# Side-chain changes in a nanobody designed against a Desulfobotulus CoA-binding domain-containing protein

The target was a CoA-binding domain-containing protein from Desulfobotulus.

Target sequence: MGKGRILKSDGDIQLALKNAKTIAVLGMSPKEERDSNRVGKYMMAAGYDLIPVNPAKGEILGLAVQEKIEDLEPGSVDILDVFRKSEDVAGHVDGAIALKPKLVWMQLGVENMEAAERLMEAGIDVIMDKCIKVEHARLVV

Starting nanobody (VHH), numbered sequentially along the chain: QVQLVESGGALVQPGGSLRLSCAASGFTSNAYVMRWYRQAPGKEREWVAGMQVAFGRTSYEDSVKGRFTISRDDARNTVYLQMNSLKPEDTAVYYCNVLQITEYWGQGTQVTVSS

A model of the two together, with the target as the first chain:
């Protein structure tokens, strides 16, 4: 069984984005001015199946909000896109491993090497400290 | 140019049913969310239901779950809201909305549930 990797090359990142269908956005805000909302809207408009994850009930972008990643069907998500503070990422690692995404994407300003090592040991690829919208616009469009 | 045309609003008795339609034109892809909002007199506009069109995934506000169904006819580029078991509190102007890069609104269609 192979370990996951931190994806750093443009080719690896591009392939991950082109092969993905479903993106769950952990920490997605309902407020349109927040980066997690703007990034989520971009990815939806780029053709991804978007799942907002936020502890508050309701909807975001007209999509039902899932309370926590543990509520998602294992294997149903290609990219777990993380809008959490770097120090808070560790609390989501067990849930992320159970969800079995192909890739955990920690957004710009989010970096946690200990969490990344645990995810890689479970066979999950990792990107850290990059904005998924910026990389998609640069590498896919 | 993008156009949204709602239809189907009417006066119905409590317990009745209606189907609203929203015909959308002018889009170049199906990477958007079609949404229904409603606004009752004296209240703020509120979200009712949505569909991520490319994937057919639907979502509903709690008070309409099990009573309202959003569906799509790809051939006519039309989204429907089937409203069953209507209650007086469902009385509102219902608006079709599309979210893509920008947001588009229809003109609204009046639904009145009254004896």
């Amino acid at each position: 069984m192979g370990k996951g990797r931190i994806l750093k090359s443009d080719g690896d990142i591009q392939l991950a984005l082109k092969n993905a269908k479903t993106i769950a956005v952990l920490g997605m805000s309902p407020k349109e001015e927040r980066d997690s909302n703007r990034v989520g809207k971009y990815m939806m408009a780029a053709g991804y199946d978007l799942i907002p994850v936020n502890p508050a009930k309701g909807e975001i972008l007209g999509l039902a909000v899932q309370e926590k990643i543990e509520d998602l069907e294992p294997g149903s998500v290609d990219i777990l896109d993380v809008f959490r503070k770097s120090e808070d990422v560790a609390g989501h690692v067990d849930g992320a491993i159970a969800l079995k995404p192909k890739l955990v994407w920690m957004q710009l300003g989010v970096e946690n090497m200990e969490a990344a090592e645990r995810l890689m040991e479970a066979g999950i690829d990792v990107i850290m400290d990059k904005c998924i919208k910026v990389e998609h616009a640069r590498l896919v469009v | 140019q993008v156009q949204l045309v709602e239809s189907g609003g009417a006066l119905v008795q409590p317990g009745g049913s209606l189907r609203l339609s929203c015909a959308a034109s002018g889009f170049t892809s199906n990477a958007y969310v079609m949404r229904w909002y409603r606004q009752a007199p004296g209240k703020e506009r509120e979200w009712v239901a949505g569909m991520q069109v490319a994937f057919g995934r639907t979502s509903y506000e709690d008070s309409v779950k099990g009573r309202f169904t959003i569906s799509r006819d790809d051939a006519r580029n039309t989204v429907y809201l089937q409203m069953n078991s209507l209650k007086p509190e469902d009385t509102a102007v219902y608006y079709c909305n599309v979210l893509q890069i920008t947001e588009y609104w229809g003109q609204g269609t009046q639904v009145t549930v009254s004896s």

All structures and binding effects described here were inferred by computation rather than observed in experiments.

## Design 1: G50→Y

The change G50→Y, in CDR2 of the nanobody, was computed to be strongly unfavorable relative to the starting sequence. The glycine had only grazed target G62, and with tyrosine the complex could not be modelled with confidence. Glycine has no side chain, so it can lie close to a target loop where an aromatic ring may not fit. The starting sequence remained the parent.

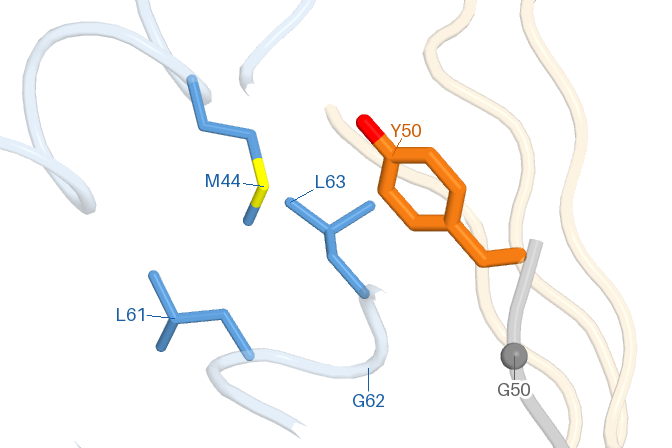
G50→Y near target M44, L61, G62 and L63, with the old side chain in gray, the new one in orange and target residues in blue. Here and below, any dashes link polar atoms that lie close in one sampled model; the description keeps to bonds found in a majority of the models.

## Design 2: R57→S

R57→S, in CDR2, was predicted to diminish binding sharply. In the parent sequence, the arginine formed a salt bridge with D49, on a strand of the target. Serine is uncharged and much shorter, and loss of this ion pair plausibly explained why the variant had no reliable binding mode. R57 was retained.

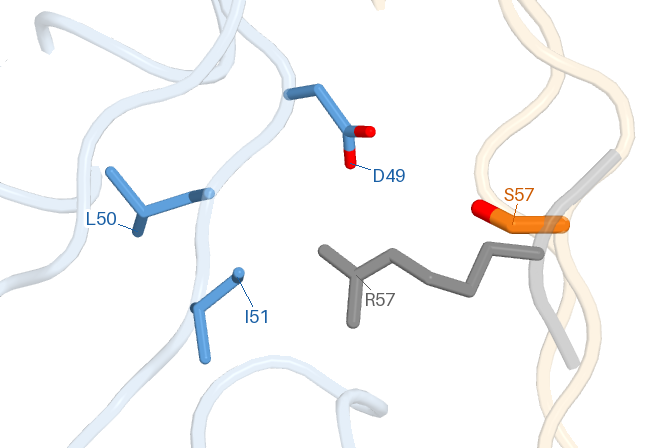
R57→S beside target D49, L50 and I51.

## Design 3: R35→K and R57→W

Combining R35→K in CDR1 with R57→W in CDR2 gave a design far inferior to the parent sequence by the score. Nanobody R35 had packed against target G62, and R57 had paired with target D49. The double variant could not be placed confidently on the target. Lysine keeps a positive charge but lacks arginine's flat guanidinium group, while tryptophan cannot form a salt bridge. Either change could have been responsible, and neither was kept.

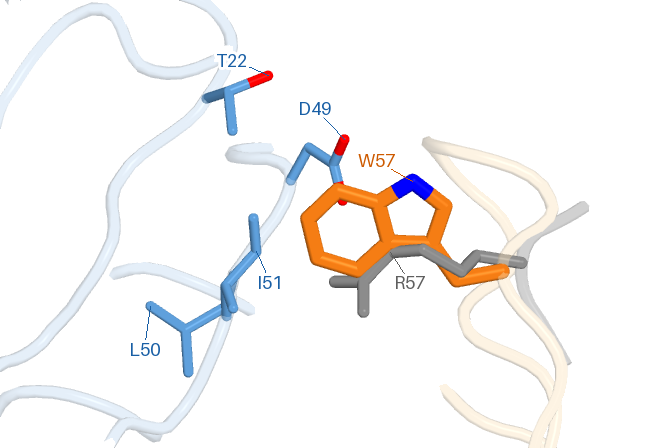
R57→W near target T22, D49, L50 and I51, with the variant superimposed on the parent's pose.

## Design 4: R57→F

On its own, R57→F was computed to be highly unfavorable, and the parent sequence was unchanged. Phenylalanine offered a large surface but no charge to complement target D49, and no dependable pose emerged. Small polar and large aromatic replacements had now fared alike, suggesting that position 57 depended on arginine's charge and reach more than on bulk.

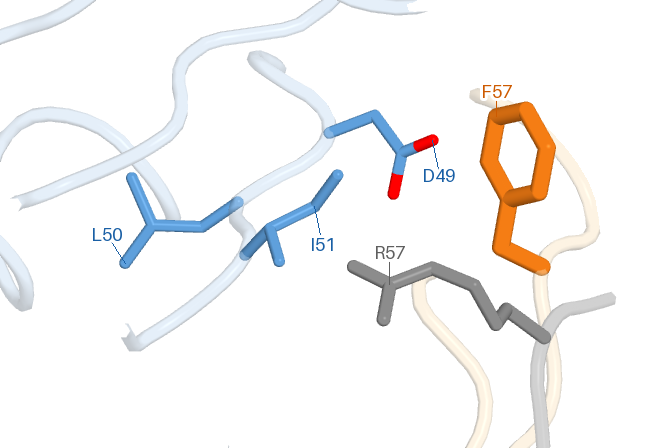
R57→F alongside target D49, L50 and I51.

## Design 5: Q52→S

A large drop in predicted binding followed Q52→S in CDR2. The parent's glutamine hydrogen-bonded to the backbone of target Y48 and L50 and rested against target L63. A glutamine amide can both donate and accept hydrogen bonds, which suits exposed backbone along a strand. Serine is also polar but was probably too short to bridge these groups, and the variant's placement was uncertain. Q52 was retained.

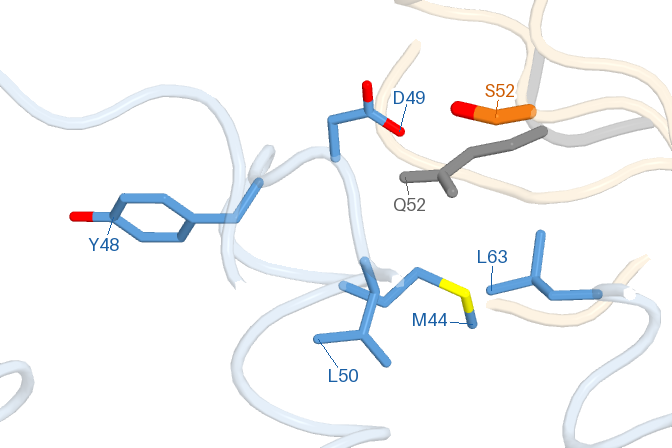
Q52→S among target M44, Y48, D49, L50 and L63.

## Design 6: G50→V

By the score, G50→V was markedly inferior to the parent sequence and was discarded. The glycine's faint contact with target G62 gave way to a model with no well-defined binding mode. Valine is much smaller than tyrosine, but it branches next to the backbone. The result suggested that even modest bulk was difficult to accommodate here.

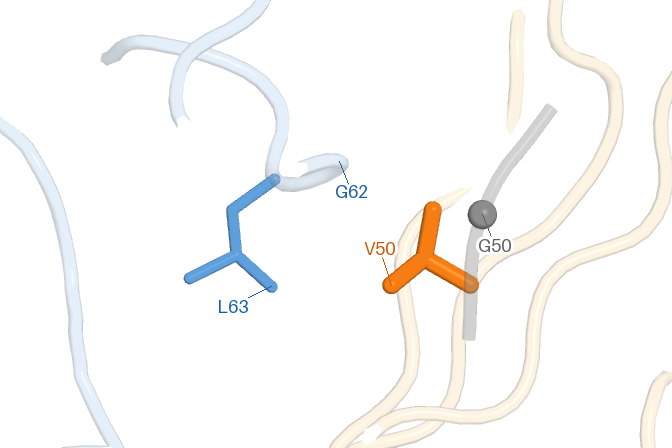
G50→V facing target G62 and L63.

## Design 7: I101→L

I101→L, in CDR3, was predicted to boost binding. Both the old and new side chains packed against A45, in a helix of the target, so the contacts alone did not explain the gain. The two residues are equally large and similarly hydrophobic, but leucine branches farther from the backbone and may have fitted the helix surface more comfortably. This design became the parent sequence.

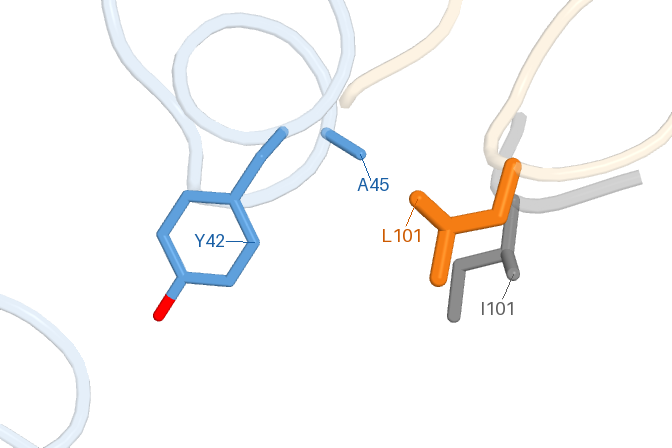
I101→L next to target Y42 and A45.

## Design 8: A31→E

The CDR1 change A31→E was computed to be very unfavorable against the new parent sequence. Nanobody A31 had made a small nonpolar contact with target A45, and the glutamate variant yielded no trustworthy complex. A longer, charged side chain may have crowded the helix, or shed water without finding a partner for its carboxylate. A31 was retained.

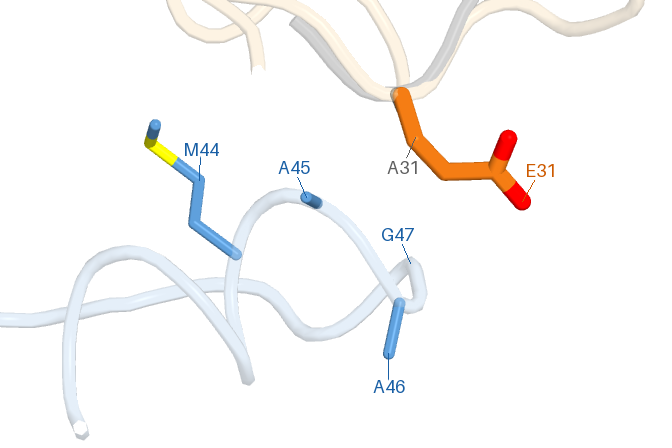
A31→E near target M44, A45, A46 and G47.

## Design 9: V33→I and Q100→S

The design carrying V33→I in CDR1 and Q100→S in CDR3 was superior to the parent sequence by the score. Nanobody V33 had packed against target M44, G62 and L63, whereas I33 contacted M44, L61 and L63. Isoleucine's extra carbon thus accompanied a shift from a glycine contact to a leucine contact, which may have filled this hydrophobic patch better. At position 100, glutamine and serine alike only brushed target K41, M44 and A45.

Elsewhere, nanobody R35 gained a contact with target L61, and nanobody E103 came near target E32, a potentially repulsive pairing of like charges. Neither change was tested alone, so the gain could not be assigned to one of them. Both were carried into the parent sequence.

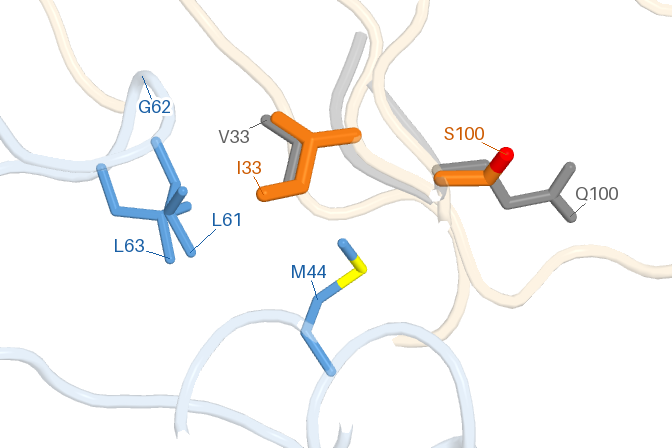
V33→I and Q100→S, shown with target M44, L61, G62 and L63.

## Design 10: I33→M and G50→L

Together, I33→M and G50→L were predicted to diminish binding greatly. In the parent sequence, I33 sat against target M44, L61 and L63, and G50 lay at the edge of contact with target G62. The variant's orientation on the target was unresolved. Leucine added bulk where tyrosine and valine had been poorly tolerated, while methionine replaced a compact branched side chain with a flexible one. This design could not separate the two effects, and both changes were dropped.

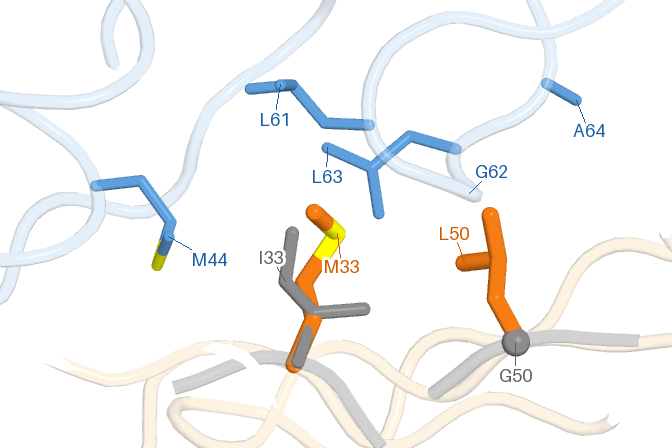
I33→M and G50→L near target M44, L61, G62, L63 and A64, with the variant overlaid on the parent's pose.

## Design 11: A31→G and L99→F

Pairing A31→G in CDR1 with L99→F in CDR3 was computed to be strongly unfavorable. Nanobody A31 had touched target A45, and L99 had packed against target K41 and L61. No credible binding mode was obtained after the changes. Glycine removed a methyl group and may have loosened the loop, while phenylalanine's rigid ring may have overfilled the space occupied by leucine. Their separate contributions were unknown, and the parent sequence was kept.

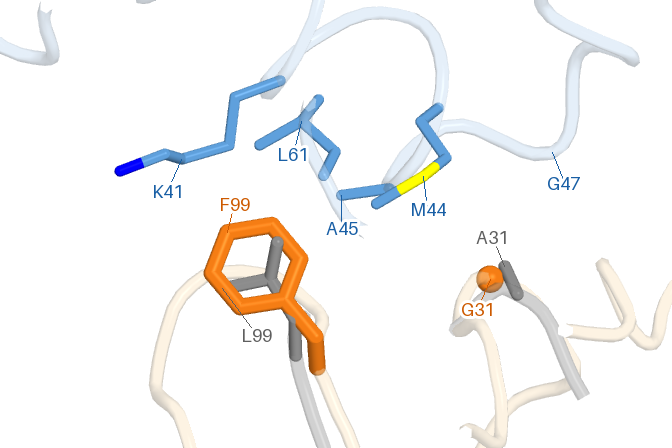
L99→F and A31→G, shown with target K41, M44, A45, G47 and L61.

## Design 12: R35→M

R35→M left the design far inferior to the parent sequence by the score and was not adopted. The arginine had lain against target L61 and G62, whereas the methionine variant could not be positioned reliably. Methionine preserves a long, flexible chain but lacks arginine's full reach and charged tip. Since R35 had no salt bridge with the target, its contacts did not fully account for so large an effect.

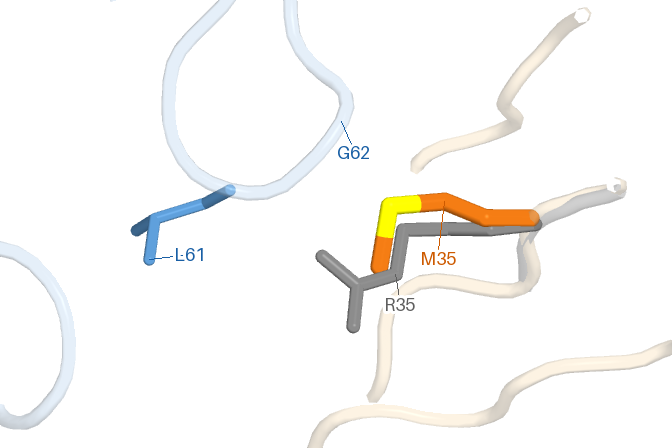
R35→M beside target L61 and G62, with the variant placed in the parent's pose.

## Design 13: R35→L

Predicted binding was greatly diminished by R35→L. In place of the parent's packing between R35 and target L61 and G62, the model offered no convincing arrangement of the two proteins. Hydrophobic character evidently did not suffice, even next to a target leucine. The results with lysine, methionine and leucine were all consistent with a need for arginine's particular length and shape, although lysine was tested only alongside another change. R35 was retained.

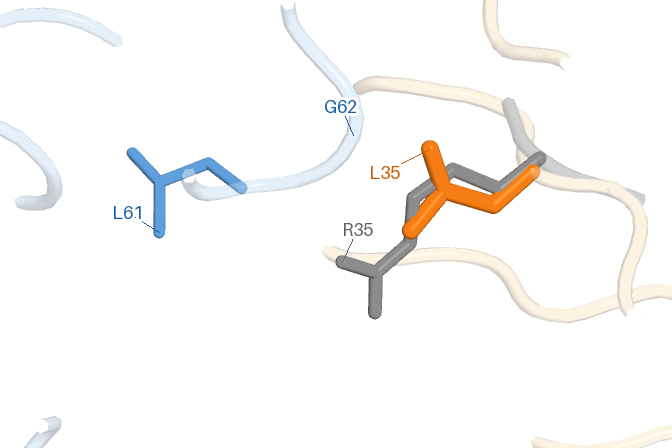
R35→L beside target L61 and G62, with the variant aligned to the parent's pose.

## Design 14: A54→K

A54→K, in CDR2, was predicted to boost binding substantially. The alanine had made no persistent contact with the target. Lysine packed against target G47 and formed a hydrogen bond to its backbone. A glycine leaves its backbone relatively accessible, and lysine combines a long aliphatic chain with a hydrogen-bond donor. The gain probably came from adding an interaction at a previously unused position. This design became the parent sequence.

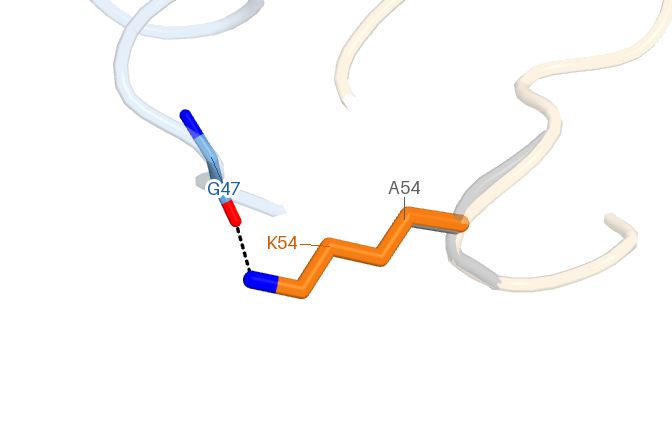
A54→K next to target G47.

## Design 15: G50→L

As a single change, G50→L was computed to be highly unfavorable and was rejected. Nanobody G50 again had only marginal contact with target G62, and leucine left the complex without a dependable pose. This suggested that G50→L could have accounted for the result of design 10, leaving the effect of I33→M unknown. Tyrosine, valine and leucine all pointed to a lack of room at this position.

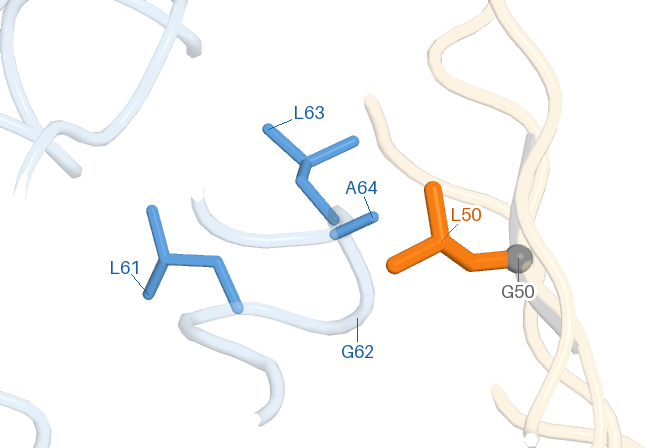
G50→L near target L61, G62, L63 and A64, with the variant superimposed on the parent's pose.

## Final sequence and interface preferences

Design 14 was the best overall. It carried V33→I, A54→K, Q100→S and I101→L, was far superior to the starting sequence by the score, and had a confidently predicted interface.

Final nanobody sequence: QVQLVESGGALVQPGGSLRLSCAASGFTSNAYIMRWYRQAPGKEREWVAGMQVKFGRTSYEDSVKGRFTISRDDARNTVYLQMNSLKPEDTAVYYCNVLSLTEYWGQGTQVTVSS

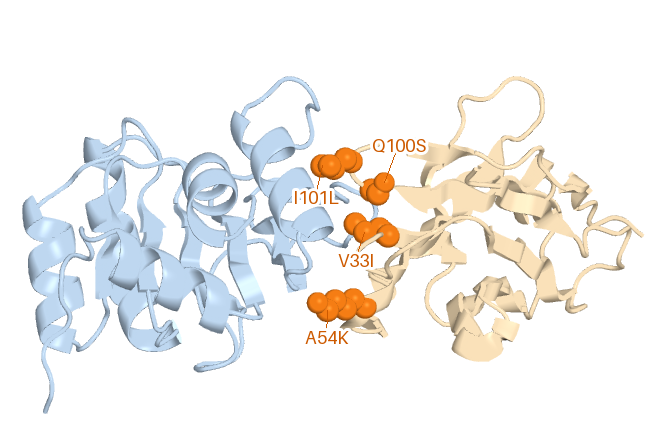
The final complex, with the target in pale blue, the nanobody in pale orange and side chains that differ from the start as orange spheres.

Along the target segment from G47 to I51, the predictions favored long polar side chains in CDR2. Nanobody R57 paired with target D49 and packed against I51, Q52 hydrogen-bonded to the backbone of target Y48 and L50, and K54 engaged the backbone of target G47. Nanobody F55 covered target K21, G47, Y48 and D49, but was never varied.

Against the target helix and nearby leucines, the predictions favored aliphatic side chains. Nanobody A31 and L101 met target A45, I33 contacted target M44, L61 and L63, and L99 lay against target K41 and L61. I33 was supported only in combination with the peripheral S100.

At the target loop around G62, the predictions favored arginine at nanobody position 35 and glycine at position 50. Two untested nanobody residues also held this loop: W47 packed against target E59 and G62, while S59 packed against target L63 and A64 and hydrogen-bonded to the A64 backbone.

The predictions argued against adding bulk at nanobody position 50, removing the charge at 57, shortening Q52, placing glutamate at 31 or exchanging R35 for a hydrophobic residue. They favored preserving these features, making small aliphatic adjustments and extending an unused position toward exposed target backbone.